Q: How does an antibody grip a surface where hydrophobic side chains lie among charged ones? It has to cover the former without stranding the latter away from water. The target here is acylphosphatase from Moritella, and the binder is an antibody Fv.

Target sequence: MSQQGNQIIVHGRVQMVGFRYATAQQALQLGLTGHAINLKNGDVEVQIFGDKTELDKLIIWLREGPDTAQVDALEISALDYKMLSSFTQG

Starting binder: VH: EVQLVQSGAEVKKPGESLKISCKGSGYDFPDAFIGWVRQMPGKGLEWMGIINADLGILRYSPSFQGQVTISADKSITTAYLQWSSLKASDTAMYYCARKALIGFTLIVDLWGQGTLVTVSS VL: DIVMTQTPLSSPVTLGQPASISCRSSQSLNTPVRKIRLSWLQQRPGQPPRLLIYEASNRFSGVPDRFSGSGAGTDFTLKISRVEAEDVGVYYCMQDLRKPPTFGGGTKVEIK

Modelled complex:
Amino acid sequence: MSQQGNQIIVHGRVQMVGFRYATAQQALQLGLTGHAINLKNGDVEVQIFGDKTELDKLIIWLREGPDTAQVDALEISALDYKMLSSFTQG
Amino acid sequence: EVQLVQSGAEVKKPGESLKISCKGSGYDFPDAFIGWVRQMPGKGLEWMGIINADLGILRYSPSFQGQVTISADKSITTAYLQWSSLKASDTAMYYCARKALIGFTLIVDLWGQGTLVTVSS
Amino acid sequence: DIVMTQTPLSSPVTLGQPASISCRSSQSLNTPVRKIRLSWLQQRPGQPPRLLIYEASNRFSGVPDRFSGSGAGTDFTLKISRVEAEDVGVYYCMQDLRKPPTFGGGTKVEIK
Repeated sequence: MSQQGNQIIVHGRVQMVGFRYATAQQALQLGLTGHAINLKNGDVEVQIFGDKTELDKLIIWLREGPDTAQVDALEISALDYKMLSSFTQG
Repeated sequence: EVQLVQSGAEVKKPGESLKISCKGSGYDFPDAFIGWVRQMPGKGLEWMGIINADLGILRYSPSFQGQVTISADKSITTAYLQWSSLKASDTAMYYCARKALIGFTLIVDLWGQGTLVTVSS
Repeated sequence: DIVMTQTPLSSPVTLGQPASISCRSSQSLNTPVRKIRLSWLQQRPGQPPRLLIYEASNRFSGVPDRFSGSGAGTDFTLKISRVEAEDVGVYYCMQDLRKPPTFGGGTKVEIK
């Protein structure tokens, strides 16, 4: 059982369009913890922790994004696993 | 071998319903997206919409929203395009296309053979 | 929607001579991760489209090296260094940076 983390910087029209809420719902359905927070430059920072298979599924989902958002690109990096109790929208 | 195989050509009358299919094989169907593309006679290509049922993604291009229904049945690795009431202006070739990862980017890399739909009275 | 404009509409070419196809987008197709969201497709007569070039300049597997793509931002070019009979068809550029994906109007390459 491989517990890992990823940080994803989401570029595009992704603030004020329900993106963080949709990401949180998808992450919870996949059993992932972490957060989605707005960055000052208009991007969203997503951090996810859990099993590699479910991390990869969320990343694939993020590449299309929800209907209300326009995801232009993802910047993906690895994070050490961090034990969290929930997925938050900060 | 990775392929998309579409259902056969259709000749219909205005007002009839139609559901055409696109069966994917040789890859993990839930890991890729299926899009639908229209090509009207003698014209270029138009993106209609995209689906991945496993990831809960279904999106229509604005001009096709409410005009067609895109669906999928992952148990038989098949995507569908359907009309509740065909119009003569729906006469076209319809392609399904796969959007899959190549070098960490989703790219449209595979096309079905096409389904010719002819709608005439 | 991003508008994709191709020129020329038709390119009659003598066998063995080069062909060059231009595509312009109404918005930049560059991304912060330096992946350009532009593809080139070939549609031979009576056949479905097939991928030739992705990310503006990368040849897809099995595509002959006489096909090359270049460009960035809003201006892109597909070149065929020496046109062969099998290259007859319509070529499309396609963007998938902004939803919905959109295509250029096509350029017909034919032997004169």

A: It needs close packing alongside well-placed polar partners. All the structures and binding effects discussed here are computed predictions, not measurements. H: and L: mark the binder's heavy and light chains, and residues without a prefix belong to the target. Numbering is sequential along each chain and follows no antibody scheme.

Q: The starting design is the current lead. True or false: the H:L106Y mutant binds about as well?

A: False; it is predicted to bind worse. H:Leu106, in CDR-H3, rests against Arg63. Tyrosine may be too bulky there, but the mutant has no reliable modelled pose to confirm that.

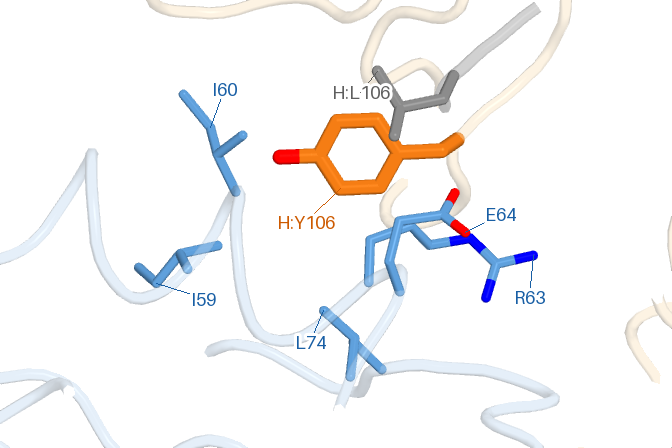
H:L106Y near Ile60, Arg63 and Glu64, with the old side chain gray, the new one orange and target residues blue. Each close-up shows one of several predicted models, with close polar atoms joined by dashes; the text goes by what most predictions agree on, which may be fewer bonds.

Q: Will the target be bound less tightly after H:L55I?

A: Yes, less tightly, by prediction. H:Leu55 in CDR-H2 nestles against Lys57, Ile60 and Trp61 on a target helix. Isoleucine is equally large but branches nearer the backbone, so shape probably matters, though its placement is uncertain.

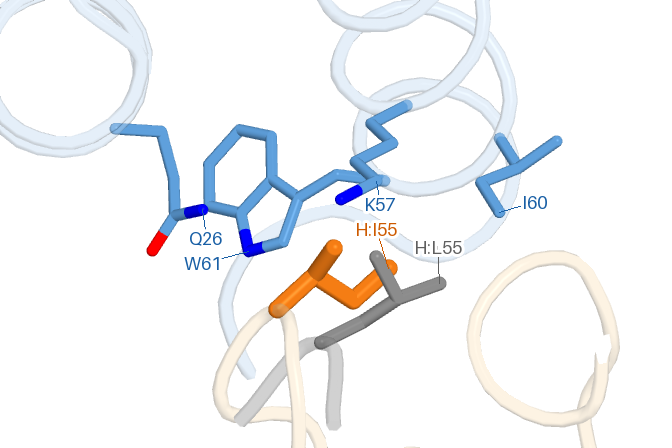
H:L55I with target Gln26, Lys57, Ile60 and Trp61.

Q: What happens if we combine H:L101Y and L:L97I?

A: Predicted binding weakens. H:Leu101 in CDR-H3 has no stable contact in the current lead, while L:Leu97 in CDR-L3 lies against Asp72 and hydrogen-bonds to Gln70 through its backbone. The mutant's geometry is unclear, and neither substitution can be singled out.

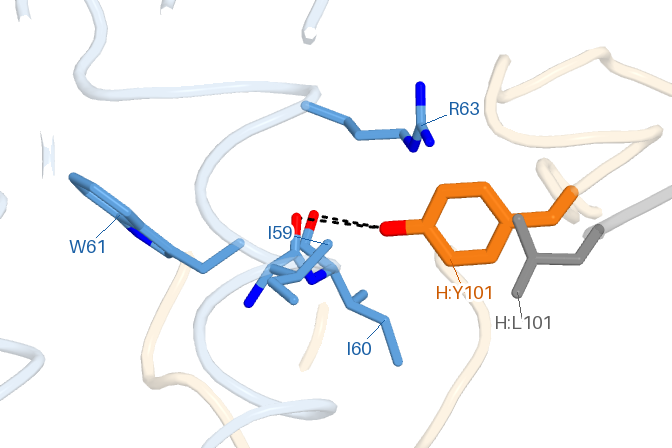
H:L101Y with target Ile59, Ile60, Trp61 and Arg63.

Q: H:L101F on its own leaves binding about equal. True or false?

A: False; modelled binding is worse. The leucine has no steady contact to lose and the phenylalanine cannot be placed reliably, so contacts don't explain this. An aromatic ring may simply fit poorly here.

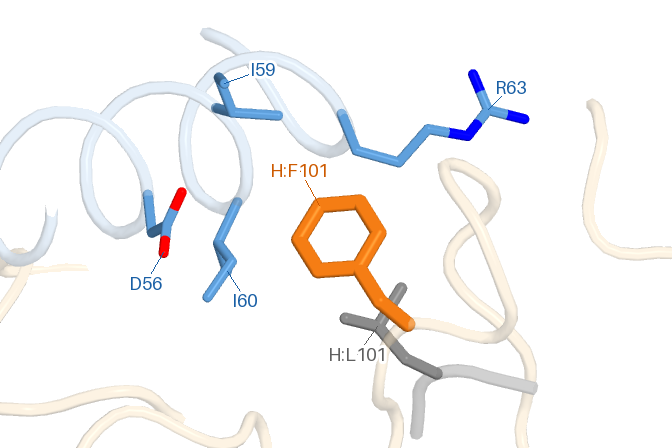
H:L101F with target Asp56, Ile59, Ile60 and Arg63.

Q: Does L:R98L loosen the hold on the target?

A: Yes, a looser hold is expected. L:Arg98 in CDR-L3 lies against Gln70 and forms a salt bridge with Asp72, both on a target strand. The new pose is uncertain, but leucine cannot supply that charge pairing, a likely reason for the loss.

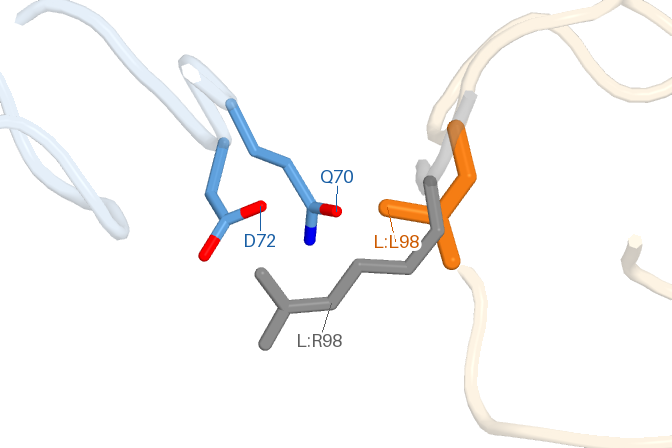
L:R98L with target Gln70 and Asp72.

Q: What does H:D31V do to binding?

A: It improves greatly in the prediction, and this mutant becomes the current lead. H:Asp31 in CDR-H1 makes no lasting contact, whereas valine sits against Asp56 and Lys57. It plausibly covers their hydrocarbon portions while removing a negative charge near Asp56. Elsewhere, H:Leu55 reaches Leu30 and L:Val33 reaches His11, although L:Leu97 loses its backbone bond to Gln70.

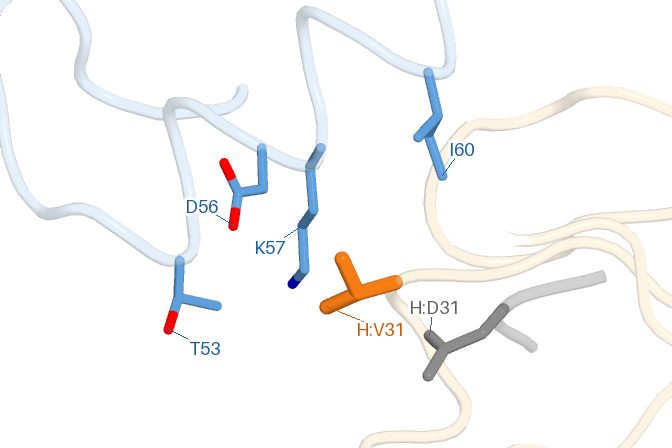
H:D31V with target Thr53, Asp56, Lys57 and Ile60.

Q: The H:I57R mutant and the current lead bind about equally. Is that true?

A: True, as modelled, so the lead stays. H:Ile57 in CDR-H2 contacts Trp61 and Glu64. Arginine keeps both contacts, adding a salt bridge to Glu64 and a hydrogen bond to the Gly65 backbone. However, H:Arg59 loses its own bond to Gly65, H:Phe33 parts from Glu64, and H:Leu55 from Leu30. Gains and losses seem to cancel.

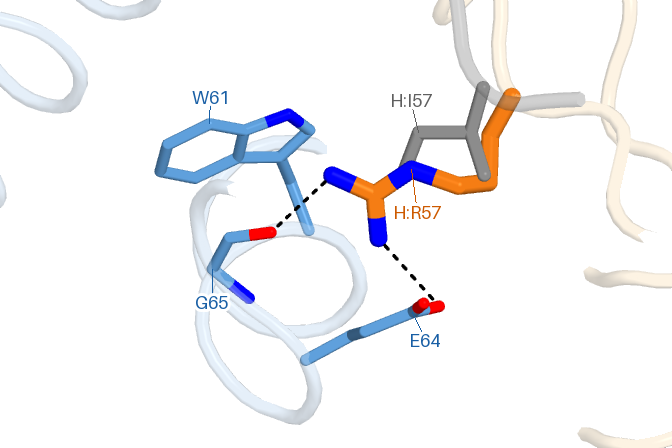
H:I57R with target Trp61, Glu64 and Gly65.

Q: Will binding be less tight with H:A32M?

A: Yes, it is predicted to be far less tight. H:Ala32 in CDR-H1 only grazes Ile60, and methionine finds no steady partner. Despite some light-chain gains, packing disappears between H:Val31 and Asp56, H:Ile57 and Glu64, and H:Leu101 and Ile59. The longer side chain may displace the heavy-chain loops.

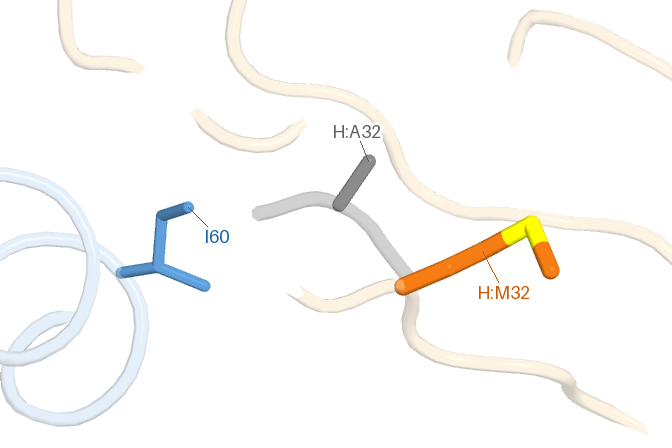
H:A32M with target Ile60.

Q: What happens with L:T31I plus L:R98Y?

A: Computed binding gets weaker. In CDR-L1, L:Ile31 touches Ala73 just as the threonine does. L:Tyr98, though, gives up arginine's salt bridge to Asp72 and its hydrogen bond and packing with Gln70. That loss fits the L:R98L result, but this pair doesn't isolate the cause.

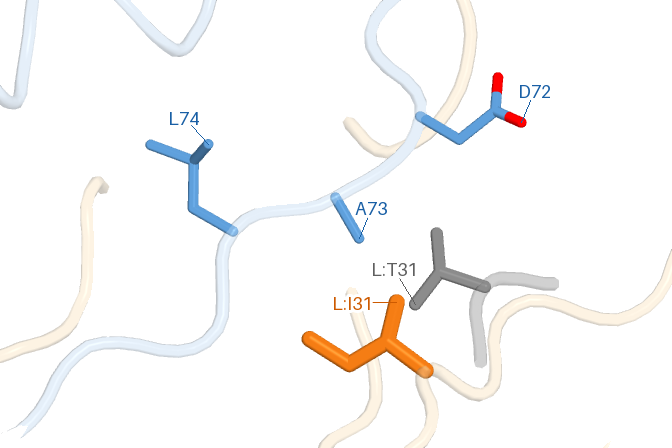
L:T31I with target Asp72, Ala73 and Leu74.

Q: True or false: H:I57V binds about as well as the current lead?

A: False; it is predicted to bind better, and it is carried forward. Valine, one carbon smaller, only brushes Trp61 and Glu64, where isoleucine presses against them. Meanwhile, the H:Leu55 backbone gains a hydrogen bond to Gln26. Trimming the side chain perhaps lets the loop settle more favorably.

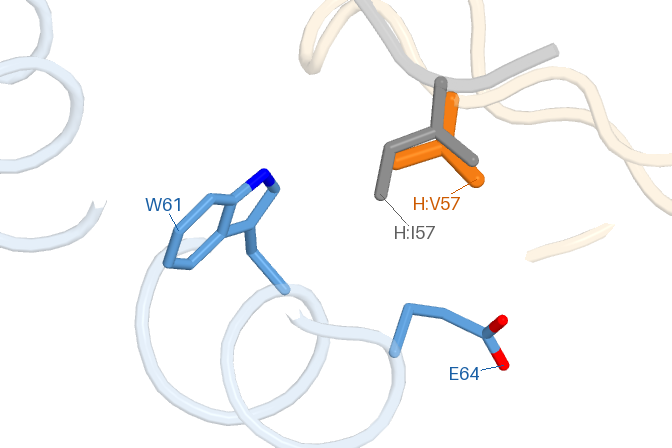
H:I57V with target Trp61 and Glu64.

Q: Is the target held less tightly after H:P30T and H:L106V together?

A: No, more tightly, according to the prediction, and both join the current lead. H:Pro30 in CDR-H1 skims Lys57 and Ile60, whereas threonine hydrogen-bonds to Lys57. H:Val106 keeps leucine's contact with Arg63 but drops the one with Ile60, and L:Arg98 gains a hydrogen bond to Gln70. Either substitution, or both, could be responsible.

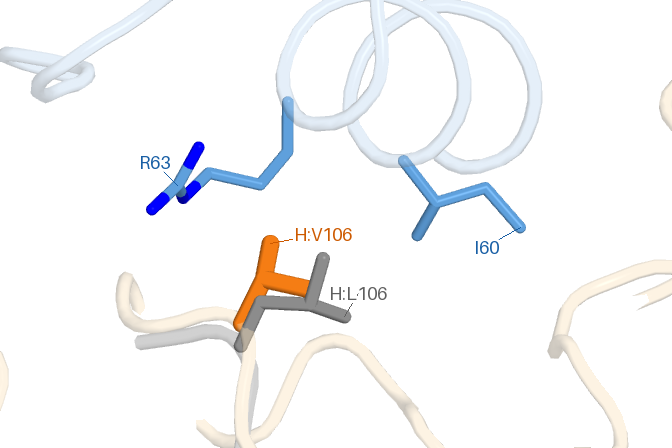
H:L106V with target Ili60 and Arg63.

Q: How does binding respond to H:D54I with H:L55Y?

A: It is expected to become much weaker. Isoleucine removes the salt bridge between H:Asp54 and Lys57 and makes no stable contact. H:Tyr55 touches Gln26 and Trp61 and hydrogen-bonds to the Lys57 backbone, but lacks leucine's packing with Leu30, Lys57 and Ile60 and its backbone bond to Gln26. New contacts from H:Phe33 to Trp61 and H:Val106 to Ile60 apparently cannot offset the combined damage in CDR-H2.

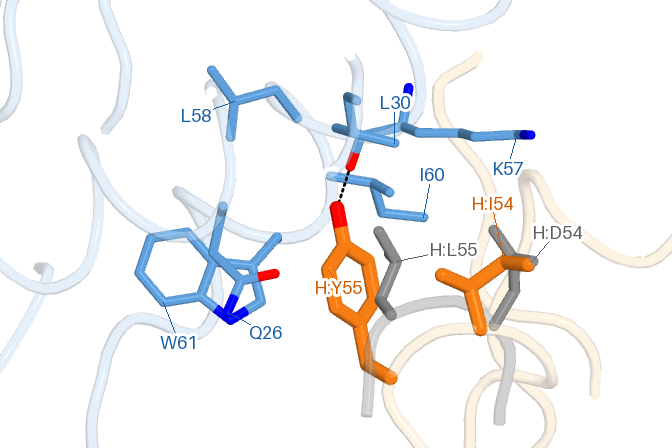
H:L55Y and H:D54I with target Gln26, Leu30, Lys57, Ile60 and Trp61.

Q: Suppose I claim that L:K35V makes little difference. True or false?

A: True; predicted binding is about equal, and the lead is unchanged. L:Lys35 in CDR-L1 scarcely reaches Leu74, and valine has no persistent contact, which suggests a peripheral position.

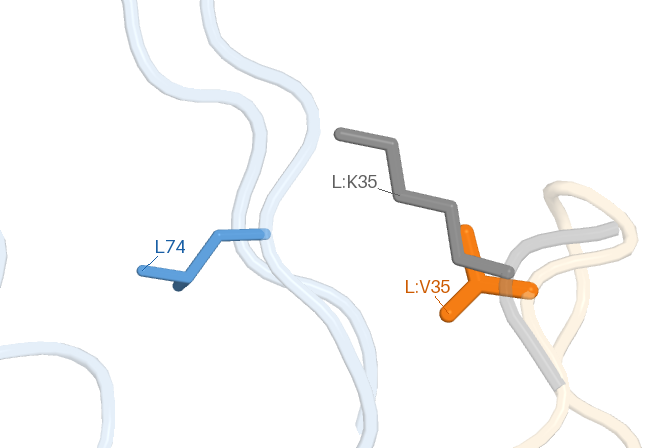
L:K35V with target Leu74.

Q: Will H:D54N together with H:R59K weaken the grip?

A: Yes, the modelled grip is weaker. Neutral H:Asn54 makes only a glancing contact with Lys57 in place of the salt bridge. H:Lys59 preserves arginine's bridges to Glu64 and Asp67 and its bond to the Gly65 backbone, adding one to the Glu64 backbone. H:Val106 gains contact with Ile60, but H:Leu55 loses it, and H:Thr30 loses its bond to Lys57. The missing negative charge is a plausible cause, though the substitutions aren't separated.

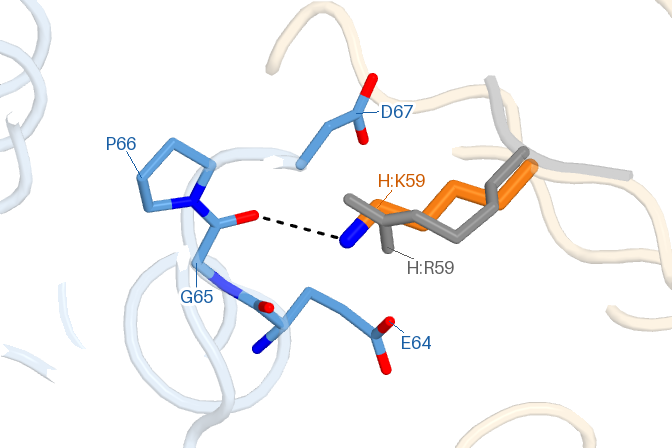
H:R59K with target Glu64, Gly65, Pro66 and Asp67.

Q: What happens if we go with H:F104Y?

A: Very little; predicted binding is roughly unchanged, so phenylalanine stays. H:Phe104 in CDR-H3 leans on Ile76. Tyrosine does too, while also touching Ser77 and hydrogen-bonding to Asn6. The new bond may only repay the cost of taking polar groups out of water.

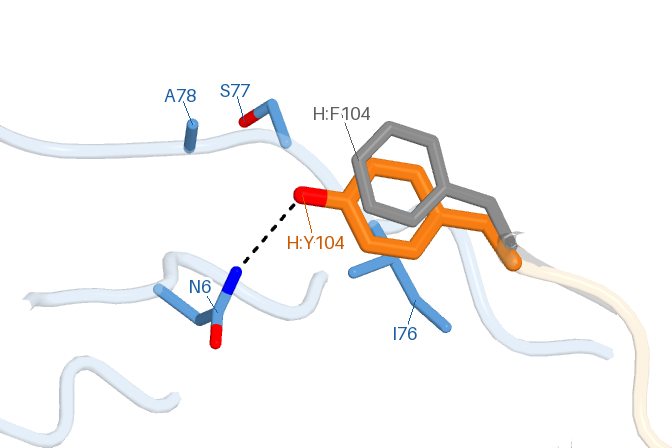
H:F104Y with target Asn6, Ile76 and Ser77.

Q: Which design comes out best overall?

A: The one carrying H:P30T, H:D31V, H:I57V and H:L106V. It is predicted to bind far better than the start, and its interface is modelled with confidence.

Its sequence is: VH: EVQLVQSGAEVKKPGESLKISCKGSGYDFTVAFIGWVRQMPGKGLEWMGIINADLGVLRYSPSFQGQVTISADKSITTAYLQWSSLKASDTAMYYCARKALIGFTVIVDLWGQGTLVTVSS VL: DIVMTQTPLSSPVTLGQPASISCRSSQSLNTPVRKIRLSWLQQRPGQPPRLLIYEASNRFSGVPDRFSGSGAGTDFTLKISRVEAEDVGVYYCMQDLRKPPTFGGGTKVEIK

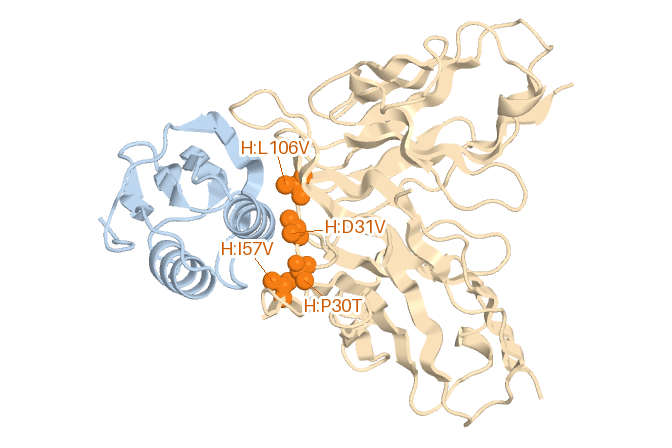
The whole final complex, with the target pale blue, the binder pale orange and side chains that differ from the start as orange spheres.

Q: So what does this target want from a binder?

A: The predictions favor hydrophobic packing along the helix from Asp56 to Glu64, supplied by H:Val31, H:Phe33, H:Leu55, H:Leu101 and H:Val106. Around that patch they favor matched polar partners: acidic H:Asp54 and hydrogen-bonding H:Thr30 for Lys57, basic H:Arg59 for Glu64 and Asp67, H:Lys99 for Glu64, and L:Arg98 for Asp72. On the strands, L:Val33 covers His11 and Glu75, and H:Phe104 covers Ile76.

They also favor compact side chains at H:32 and H:57, although arginine matches isoleucine at the latter. They disfavor aspartate at H:31, aromatic rings at H:101 and H:106, reshaping H:Leu55, and designs that lose the charge at H:54 or L:98. Extra contacts alone don't ensure better predicted binding, so judge each substitution by what its neighbors keep as well.